Engineer: The target is a type II toxin-antitoxin system RelE/ParE family toxin from Actinomycetes, possibly just one domain of it.

Target sequence: MRDYQTVLTAAALRSLRSVPPRVAEPLVAFIFGSLADAPRRRGKPLQRELEGRWSARRGDYRIVYRLDEDTKTMCLLKIDHRADMYRPR

Starting nanobody, numbered sequentially along the chain: QVQLVETGGGLVQPGGSLRLSCTASGFTFSIYVMTWYRQAPGKQRELVAVISGGGDWINYTDSVRGRFTISRDNTKNMVYLQMNSLKPEDTAVYYCNVGGNKSWGQGTQVTVSS

Folding the sequences together gives this model.
């Protein structure tokens, strides 16, 4: 079993700051528990222009991440809320 | 190799305080999320606190929010847990970890008892 260590990008940090702390707790527990333990099984690979990235869902949130097998790193790229997915950037 | 050494545990009375320290080596400390977990006898290990690599995002489990403070010093490769207003239910072995890693240190025992 291979463990993945977690890195947060600036975009992922901005996403997490918008989540209320009590809502963030189960999300964080999922990210550092089940997701980090088996990121290929718990998520799905994205395709086309997003190839090389992965997506996992927990409740109303989608977590987008990249995996680096050389360093065993799960790099969180973005965390989207369903409501925010339709807003202009 | 990831190596994590927890210190600072002890026996305290309810309402007391302790400051836990974790020394990290074997990885690029400053970019990784660090966590504190705890495990009471007969229970599963539970997440207590999490801090981002830069220290600018922090979260806690509800039972410790407002009483515990996680911090880090990236120049010394250390992470800390300041524990105030300790309660008997805080009794556990406390572990630091780099987020998602399953290699655990020996932990440090915290016992809150009158």
């Amino acid at each position: 079993m291979r463990d993945y260590q977690t890195v947060l990008t600036a975009a992922a940090l901005r996403s997490l700051r918008s989540v209320p702390p009590r809502v963030a707790e189960p999300l964080v527990a999922f990210i550092f528990g089940s997701l980090a333990d088996a990121p290929r099984r718990r998520g799905k690979p994205l395709q086309r222009e997003l190839e090389g990235r992965w997506s996992a869902r927990r409740g109303d949130y989608r977590i987008v991440y990249r995996l680096d097998e050389d360093t065993k790193t799960m790099c969180l790229l973005k965390i989207d809320h369903r409501a925010d997915m339709y807003r202009p950037r | 190799q990831v190596q994590l050494v927890e210190t600072g545990g002890g026996l305290v009375q309810p309402g007391g305080s302790l400051r836990l320290s974790c020394t990290a080596s074997g990885f690029t400390f400053s970019i990784y999320v660090m966590t504190w977990y705890r495990q009471a006898p007969g229970k599963q290990r539970e997440l207590v606190a999490v801090i981002s690599g830069g220290g600018d995002w922090i979260n806690y489990t509800d039972s410790v929010r407002g009483r515990f403070t996680i911090s880090r010093d990236n120049t010394k490769n250390m992470v800390y847990l300041q524990m105030n207003s300790l309660k008997p239910e805080d009794t556990a072995v406390y572990y630091c970890n780099v987020g998602g890693n399953k290699s655990w240190g020996q932990g440090t025992q915290v016992t809150v008892s009158s």

Analyst: Every structure and binding outcome here comes from computation, and none from measurement.

Engineer: What happens with N to V at position 101, in the binder's CDR3?

Analyst: It is predicted to stabilize the complex, and this mutant becomes the baseline. N101 only grazes target D3 and Q5, and valine is similarly light against D3 and G33. Elsewhere, binder R65 no longer sits near the like charge of target R22, while binder G99 loses a backbone hydrogen bond to target T6. These contacts don't clearly explain the gain.

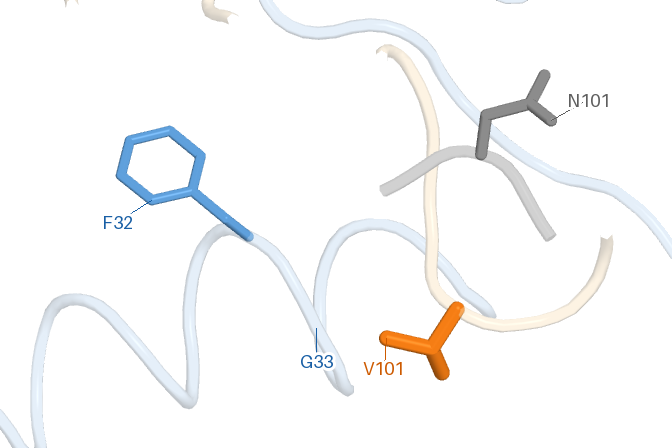
N to V at position 101 near target F32 and G33, with the old side chain gray, the new one orange and target residues blue. In every panel, a dashed line is a polar contact in that particular model; the text counts only contacts that most of the models share.

Engineer: And G to A at position 99, in the same loop?

Analyst: A large predicted loss, with no reliable binding pose. Glycine lies lightly against target Y4, Q5 and F32. With the surrounding binder residues as they are, even an added methyl group may be hard to accommodate.

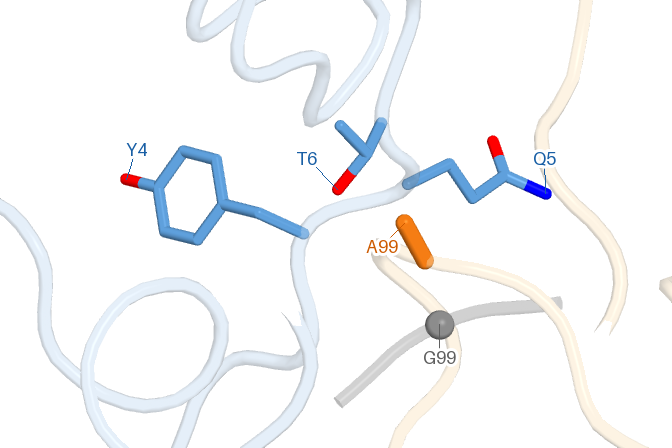
G to A at position 99, with target Y4, Q5 and T6.

Engineer: What about Y to S at position 32, in CDR1?

Analyst: Predicted affinity is about unchanged, so the baseline stays. Tyrosine lies along the target strand at Q5, T6 and V7 and hydrogen-bonds to T73. Serine trades that for a hydrogen bond to Q5, while binder V101 settles against target D3. The aromatic ring appears dispensable.

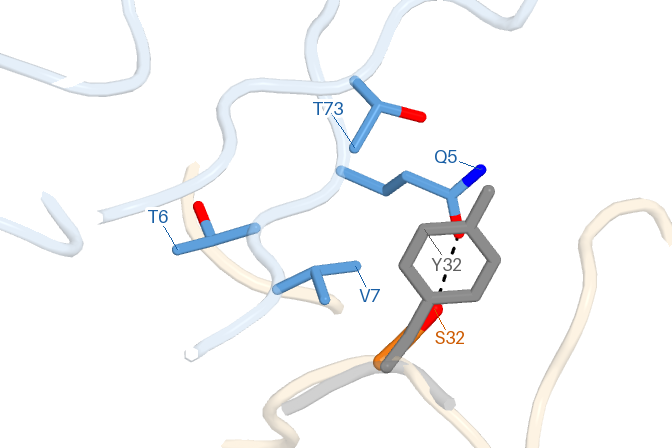
Y to S at position 32, with target Q5, T6, V7 and T73.

Engineer: How does V to T at position 33 fare with D to Y at position 56?

Analyst: The pair is expected to hurt badly, leaving no dependable pose. In CDR1, V33 pairs its backbone with target T6 and rests against T6, L8 and F32. In CDR2, D56 forms a salt bridge with target R17. Threonine brings a hydroxyl into a largely nonpolar patch and tyrosine removes the charge, so either could be responsible.

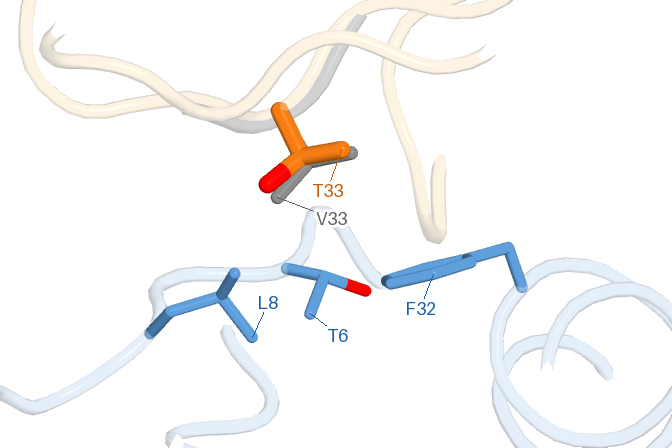
V to T at position 33, with target T6, L8 and F32.

Engineer: What does G to P at position 100 do?

Analyst: It is predicted to destabilize the complex severely, and no credible pose emerges. This CDR3 glycine skims target D3, Y4, F32, G33 and A36. Proline adds bulk, restricts the backbone and removes its amide hydrogen, any of which might disturb such a close approach.

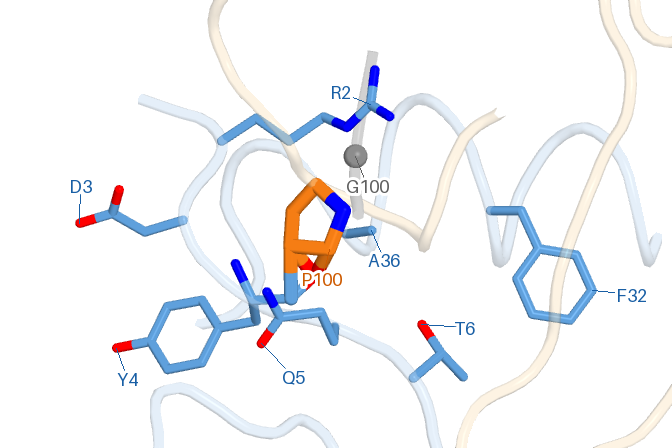
G to P at position 100, with target D3, Y4, F32 and A36 among the residues drawn.

Engineer: And W to L at position 57, in CDR2?

Analyst: That is expected to reduce affinity sharply, with the binding arrangement left uncertain. Tryptophan spans L13, L16, V28 and F32, a hydrophobic surface on the target's helices. Leucine is also nonpolar, but probably too small to cover the same area.

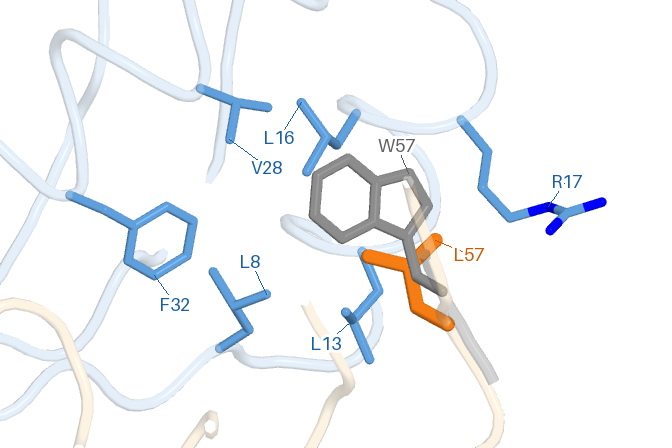
W to L at position 57, with target L13, L16, V28, F32 and their neighbors.

Engineer: What about Y to S at position 32 together with G to A at position 99?

Analyst: A predicted gain, and both mutations enter the baseline. A99 makes backbone hydrogen bonds with target T6 and presses against F32, while serine only brushes target Q5 and T6. Binder N59 also meets target V28, and binder K102 gains a salt bridge to target D3. Separately, the serine is neutral and the alanine strongly unfavorable, so the benefit depends on the combination. Removing the tyrosine ring may give CDR3 room to seat the alanine.

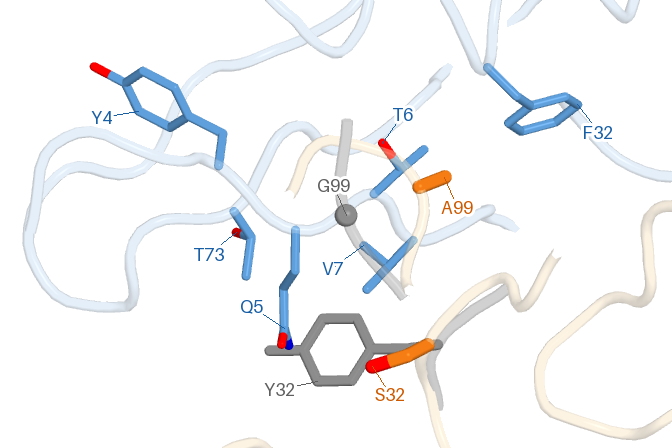
Y to S at position 32 and G to A at position 99, with target Q5, T6, F32 and T73 among those drawn.

Engineer: How about F to S at position 29, in CDR1?

Analyst: This is expected to enhance affinity, and it is carried forward. Neither side chain makes a lasting contact with the target, though binder V101 now rests on target Q5. The effect is presumably indirect, perhaps through the shape of CDR1, but the contacts don't establish that.

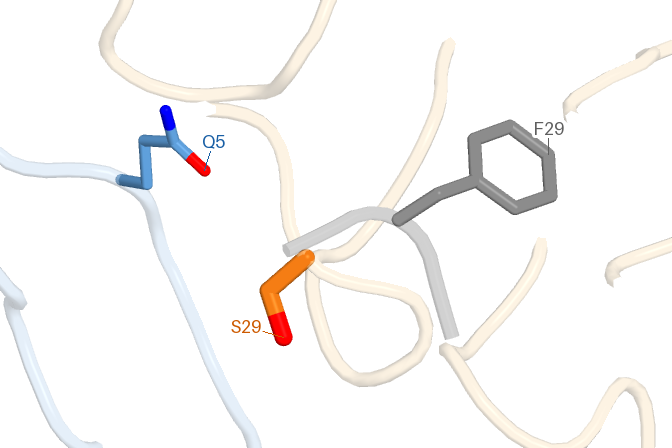
F to S at position 29, with target Q5.

Engineer: And A to V at position 99 plus G to T at position 100?

Analyst: Together they bring a heavy predicted loss and no trustworthy pose. A99 holds the backbone link to target T6, and G100 passes close to target Y4, F32 and A36. Both replacements branch right next to the backbone and could crowd this stretch, though their effects can't be separated.

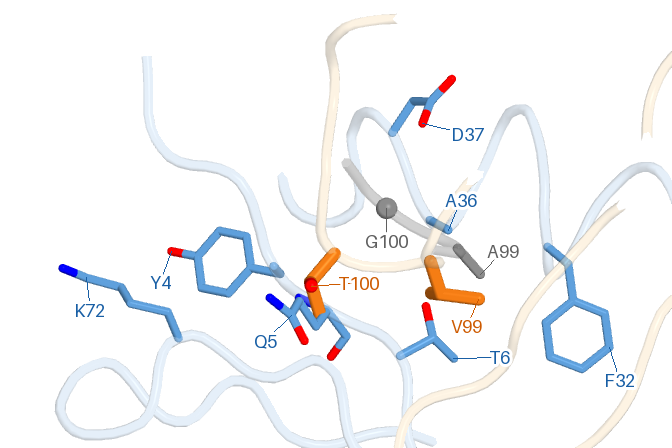
A to V at position 99 and G to T at position 100, near target T6, F32 and A36.

Engineer: What comes of V to A at position 101?

Analyst: It is expected to hurt, so valine stays. Alanine gives up the packing on target Q5 and lies against D3 instead. The backbones of binder A101 and G100 both gain hydrogen bonds with target Y4, yet these apparently don't compensate. Valine's branched, nonpolar shape may suit this spot better than either alanine or asparagine.

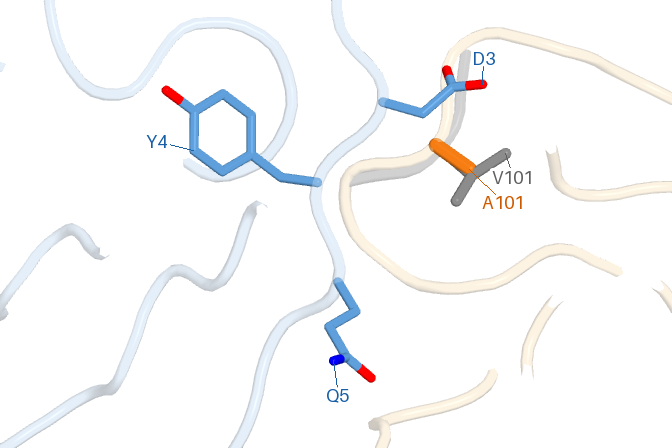
V to A at position 101, with target D3, Y4 and Q5.

Engineer: What about S to A at position 29 with D to N at position 56?

Analyst: The mutant is predicted to destabilize the complex greatly and has no convincing pose. S29 has no stable target contact, whereas D56 holds target R17 through a salt bridge and a backbone hydrogen bond. Asparagine keeps the shape but lacks the charge, a plausible cause. Still, position 29 can matter without touching the target, so it can't be excluded.

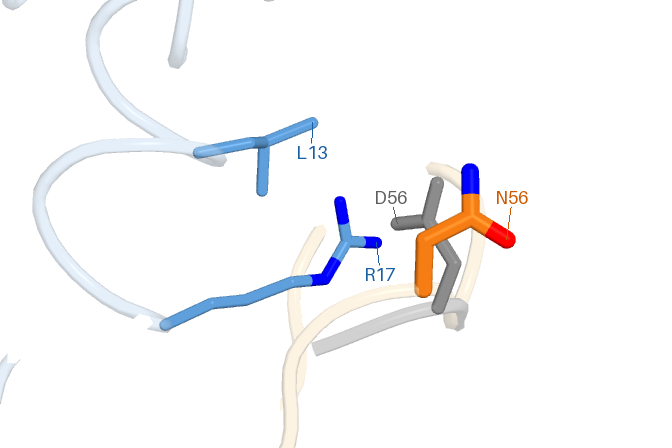
D to N at position 56, with target L13 and R17.

Engineer: And V to T at position 33 alongside N to I at position 59?

Analyst: Expected affinity falls steeply. T33 keeps contact with target F32 but loses L8 and the backbone pairing with T6. In CDR2, I59 reaches beyond target V28 to A24 and E25, and binder T35 meets target F32. However, binder S32, L47 and W57 lose their contacts with target Q5, V28 and F32, respectively. The interface seems to shift away from the strand, though neither mutation can be singled out.

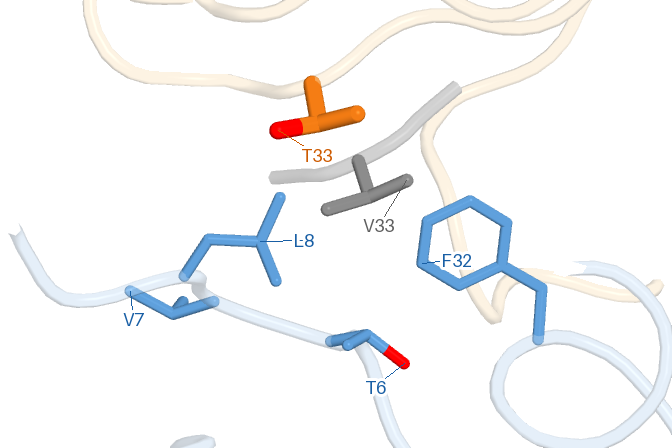
V to T at position 33, with target T6, V7, L8 and F32.

Engineer: How does A to L at position 99 do with V to N at position 101?

Analyst: They are expected to hurt substantially, and the pose becomes unreliable. Leucine may overfill the space alanine occupies by target T6 and F32. Asparagine, already the less favored choice at 101, replaces the valine resting on target Q5. Both could contribute.

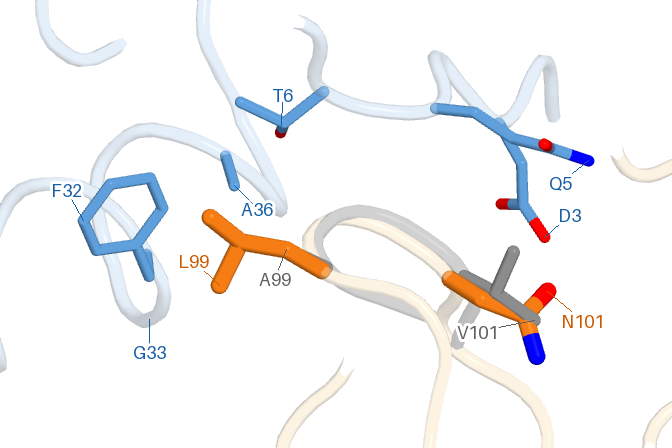
A to L at position 99 and V to N at position 101, near target Q5, T6 and F32.

Engineer: What about V to W at position 50 and A to F at position 99?

Analyst: The predicted loss is large, with no well-defined pose. V50 in CDR2 and A99 in CDR3 both touch target F32. Aromatic rings can pair well with phenylalanine, but only where they fit, and these probably demand too much room.

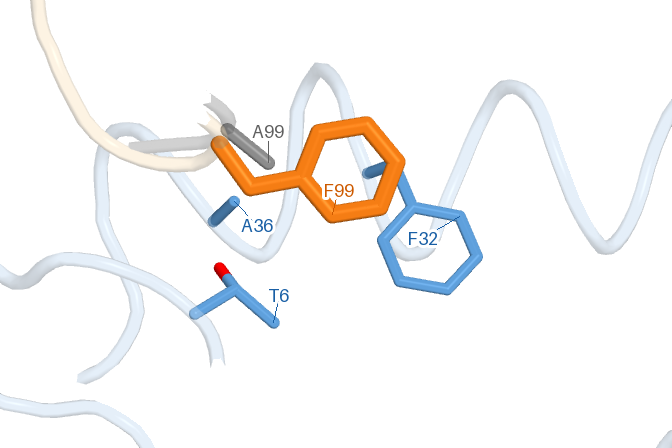
A to F at position 99, with target T6, F32 and A36.

Engineer: And T to S at position 28 with S to M at position 32?

Analyst: This CDR1 pair is expected to reduce affinity considerably. Position 28 loses its faint contact with target Q5. Methionine lies on target Q5 and V7 in place of serine's hydrogen bond to Q5, and binder V101 loses its own Q5 contact. That fits the idea that A99 needs a small residue at 32, although the methionine isn't isolated here.

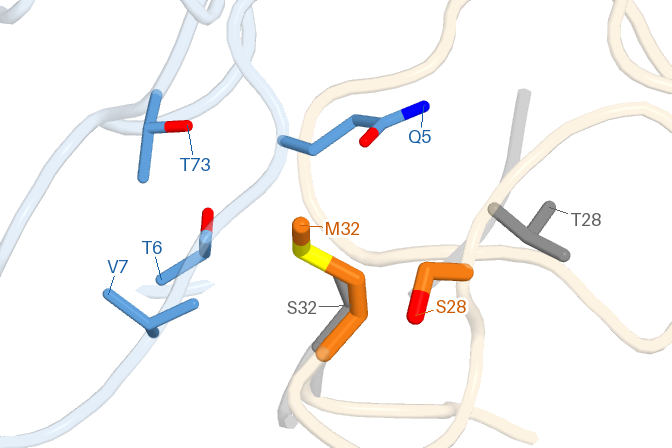
T to S at position 28 and S to M at position 32, with target Q5, T6, V7 and T73.

Engineer: What does G to S at position 100 do?

Analyst: It is predicted to destabilize the complex markedly, leaving no secure pose. Glycine sits between the target's D3 to T6 stretch and its helical F32, A36 and D37. Since serine and proline are each unfavorable alone, the site likely needs glycine's minimal size or its backbone freedom.

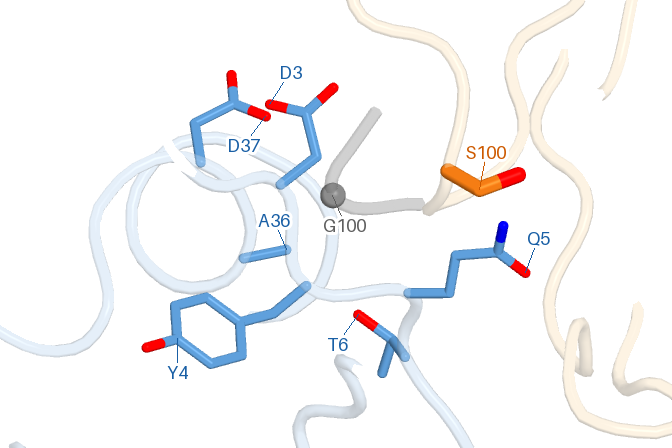
G to S at position 100, with target D3, Y4, T6, A36 and nearby residues.

Engineer: How about I to F at position 31 plus G to M at position 100?

Analyst: A major predicted loss, without a believable pose. I31 in CDR1 rests on target V7, and a ring might alter that fit. Replacing G100 could well account for the result, so this says little about phenylalanine at 31.

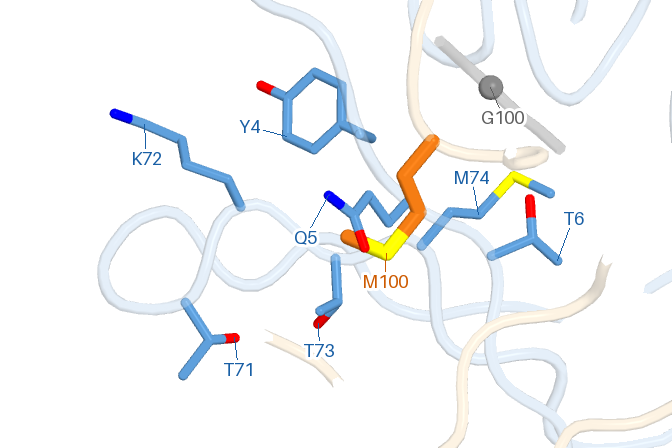
G to M at position 100, with target Y4, Q5, T6 and T71 through M74.

Engineer: And W to L at position 57 combined with A to W at position 99?

Analyst: That is expected to hurt severely, and no pose can be trusted. Leucine at 57, already unfavorable alone, shrinks the cover over target L13, L16, V28 and F32. Tryptophan at 99 doesn't rescue it, and probably crowds target T6 and F32.

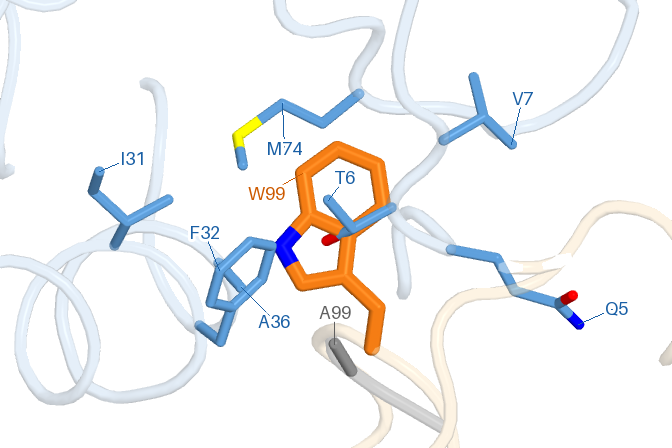
A to W at position 99, with target T6, F32 and surrounding residues.

Engineer: What about K to N at position 102 with S to Y at position 103, in CDR3?

Analyst: Expected affinity drops a long way. K102 lies against acidic target D3 and D37, forming a salt bridge with D3 and hydrogen-bonding to the backbone of D37. Asparagine keeps only the backbone hydrogen bond to D3, and tyrosine loses the slight touch S103 has there. Losing lysine's charge and reach is the likelier cause, though the tyrosine may contribute.

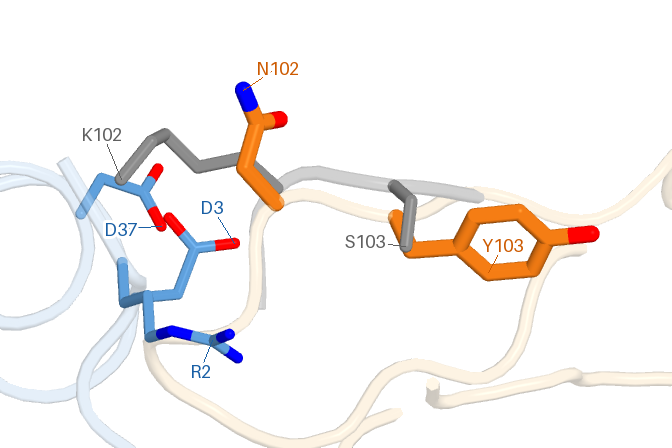
K to N at position 102 and S to Y at position 103, with target R2, D3 and D37.

Engineer: Which design comes out best overall?

Analyst: The one carrying F to S at position 29, Y to S at position 32, G to A at position 99 and N to V at position 101. It is a large predicted gain over the start, with a confidently modelled interface.

Its sequence: QVQLVETGGGLVQPGGSLRLSCTASGFTSSISVMTWYRQAPGKQRELVAVISGGGDWINYTDSVRGRFTISRDNTKNMVYLQMNSLKPEDTAVYYCNVAGVKSWGQGTQVTVSS

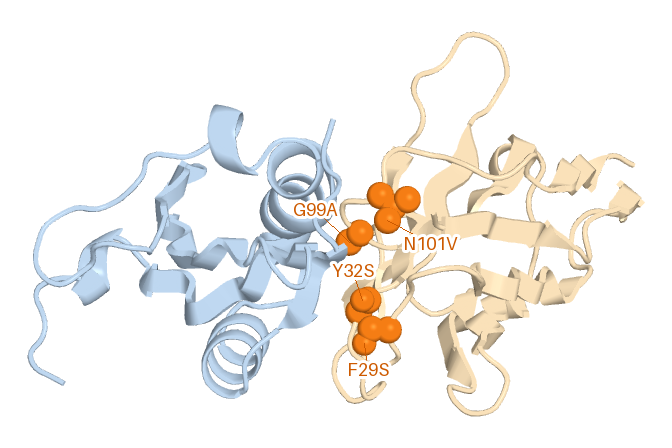
The whole final complex, with the target pale blue, the binder pale orange and side chains that differ from the start as orange spheres.

Engineer: What does this target want from a binder?

Analyst: The predictions favor backbone pairing with target T6 through binder V33 and A99, with hydrophobic cover of the target's helices, especially from binder W57. Binder V33, V50, W57 and A99 all converge on target F32. They also appear to favor complementary charges, with binder D56 at target R17 and binder K102 by target D3 and D37, though those positions change only in paired mutants.

Within the binder, the preference is for glycine at 100, valine at 101, serine at 29, and alanine at 99 when accompanied by serine at 32. The predictions argue against shrinking W57 or replacing G100 and, less directly, against bulk at 99, threonine at 33 and removing either charge. Near the target's strand, they favor a close fit of small residues over larger side chains.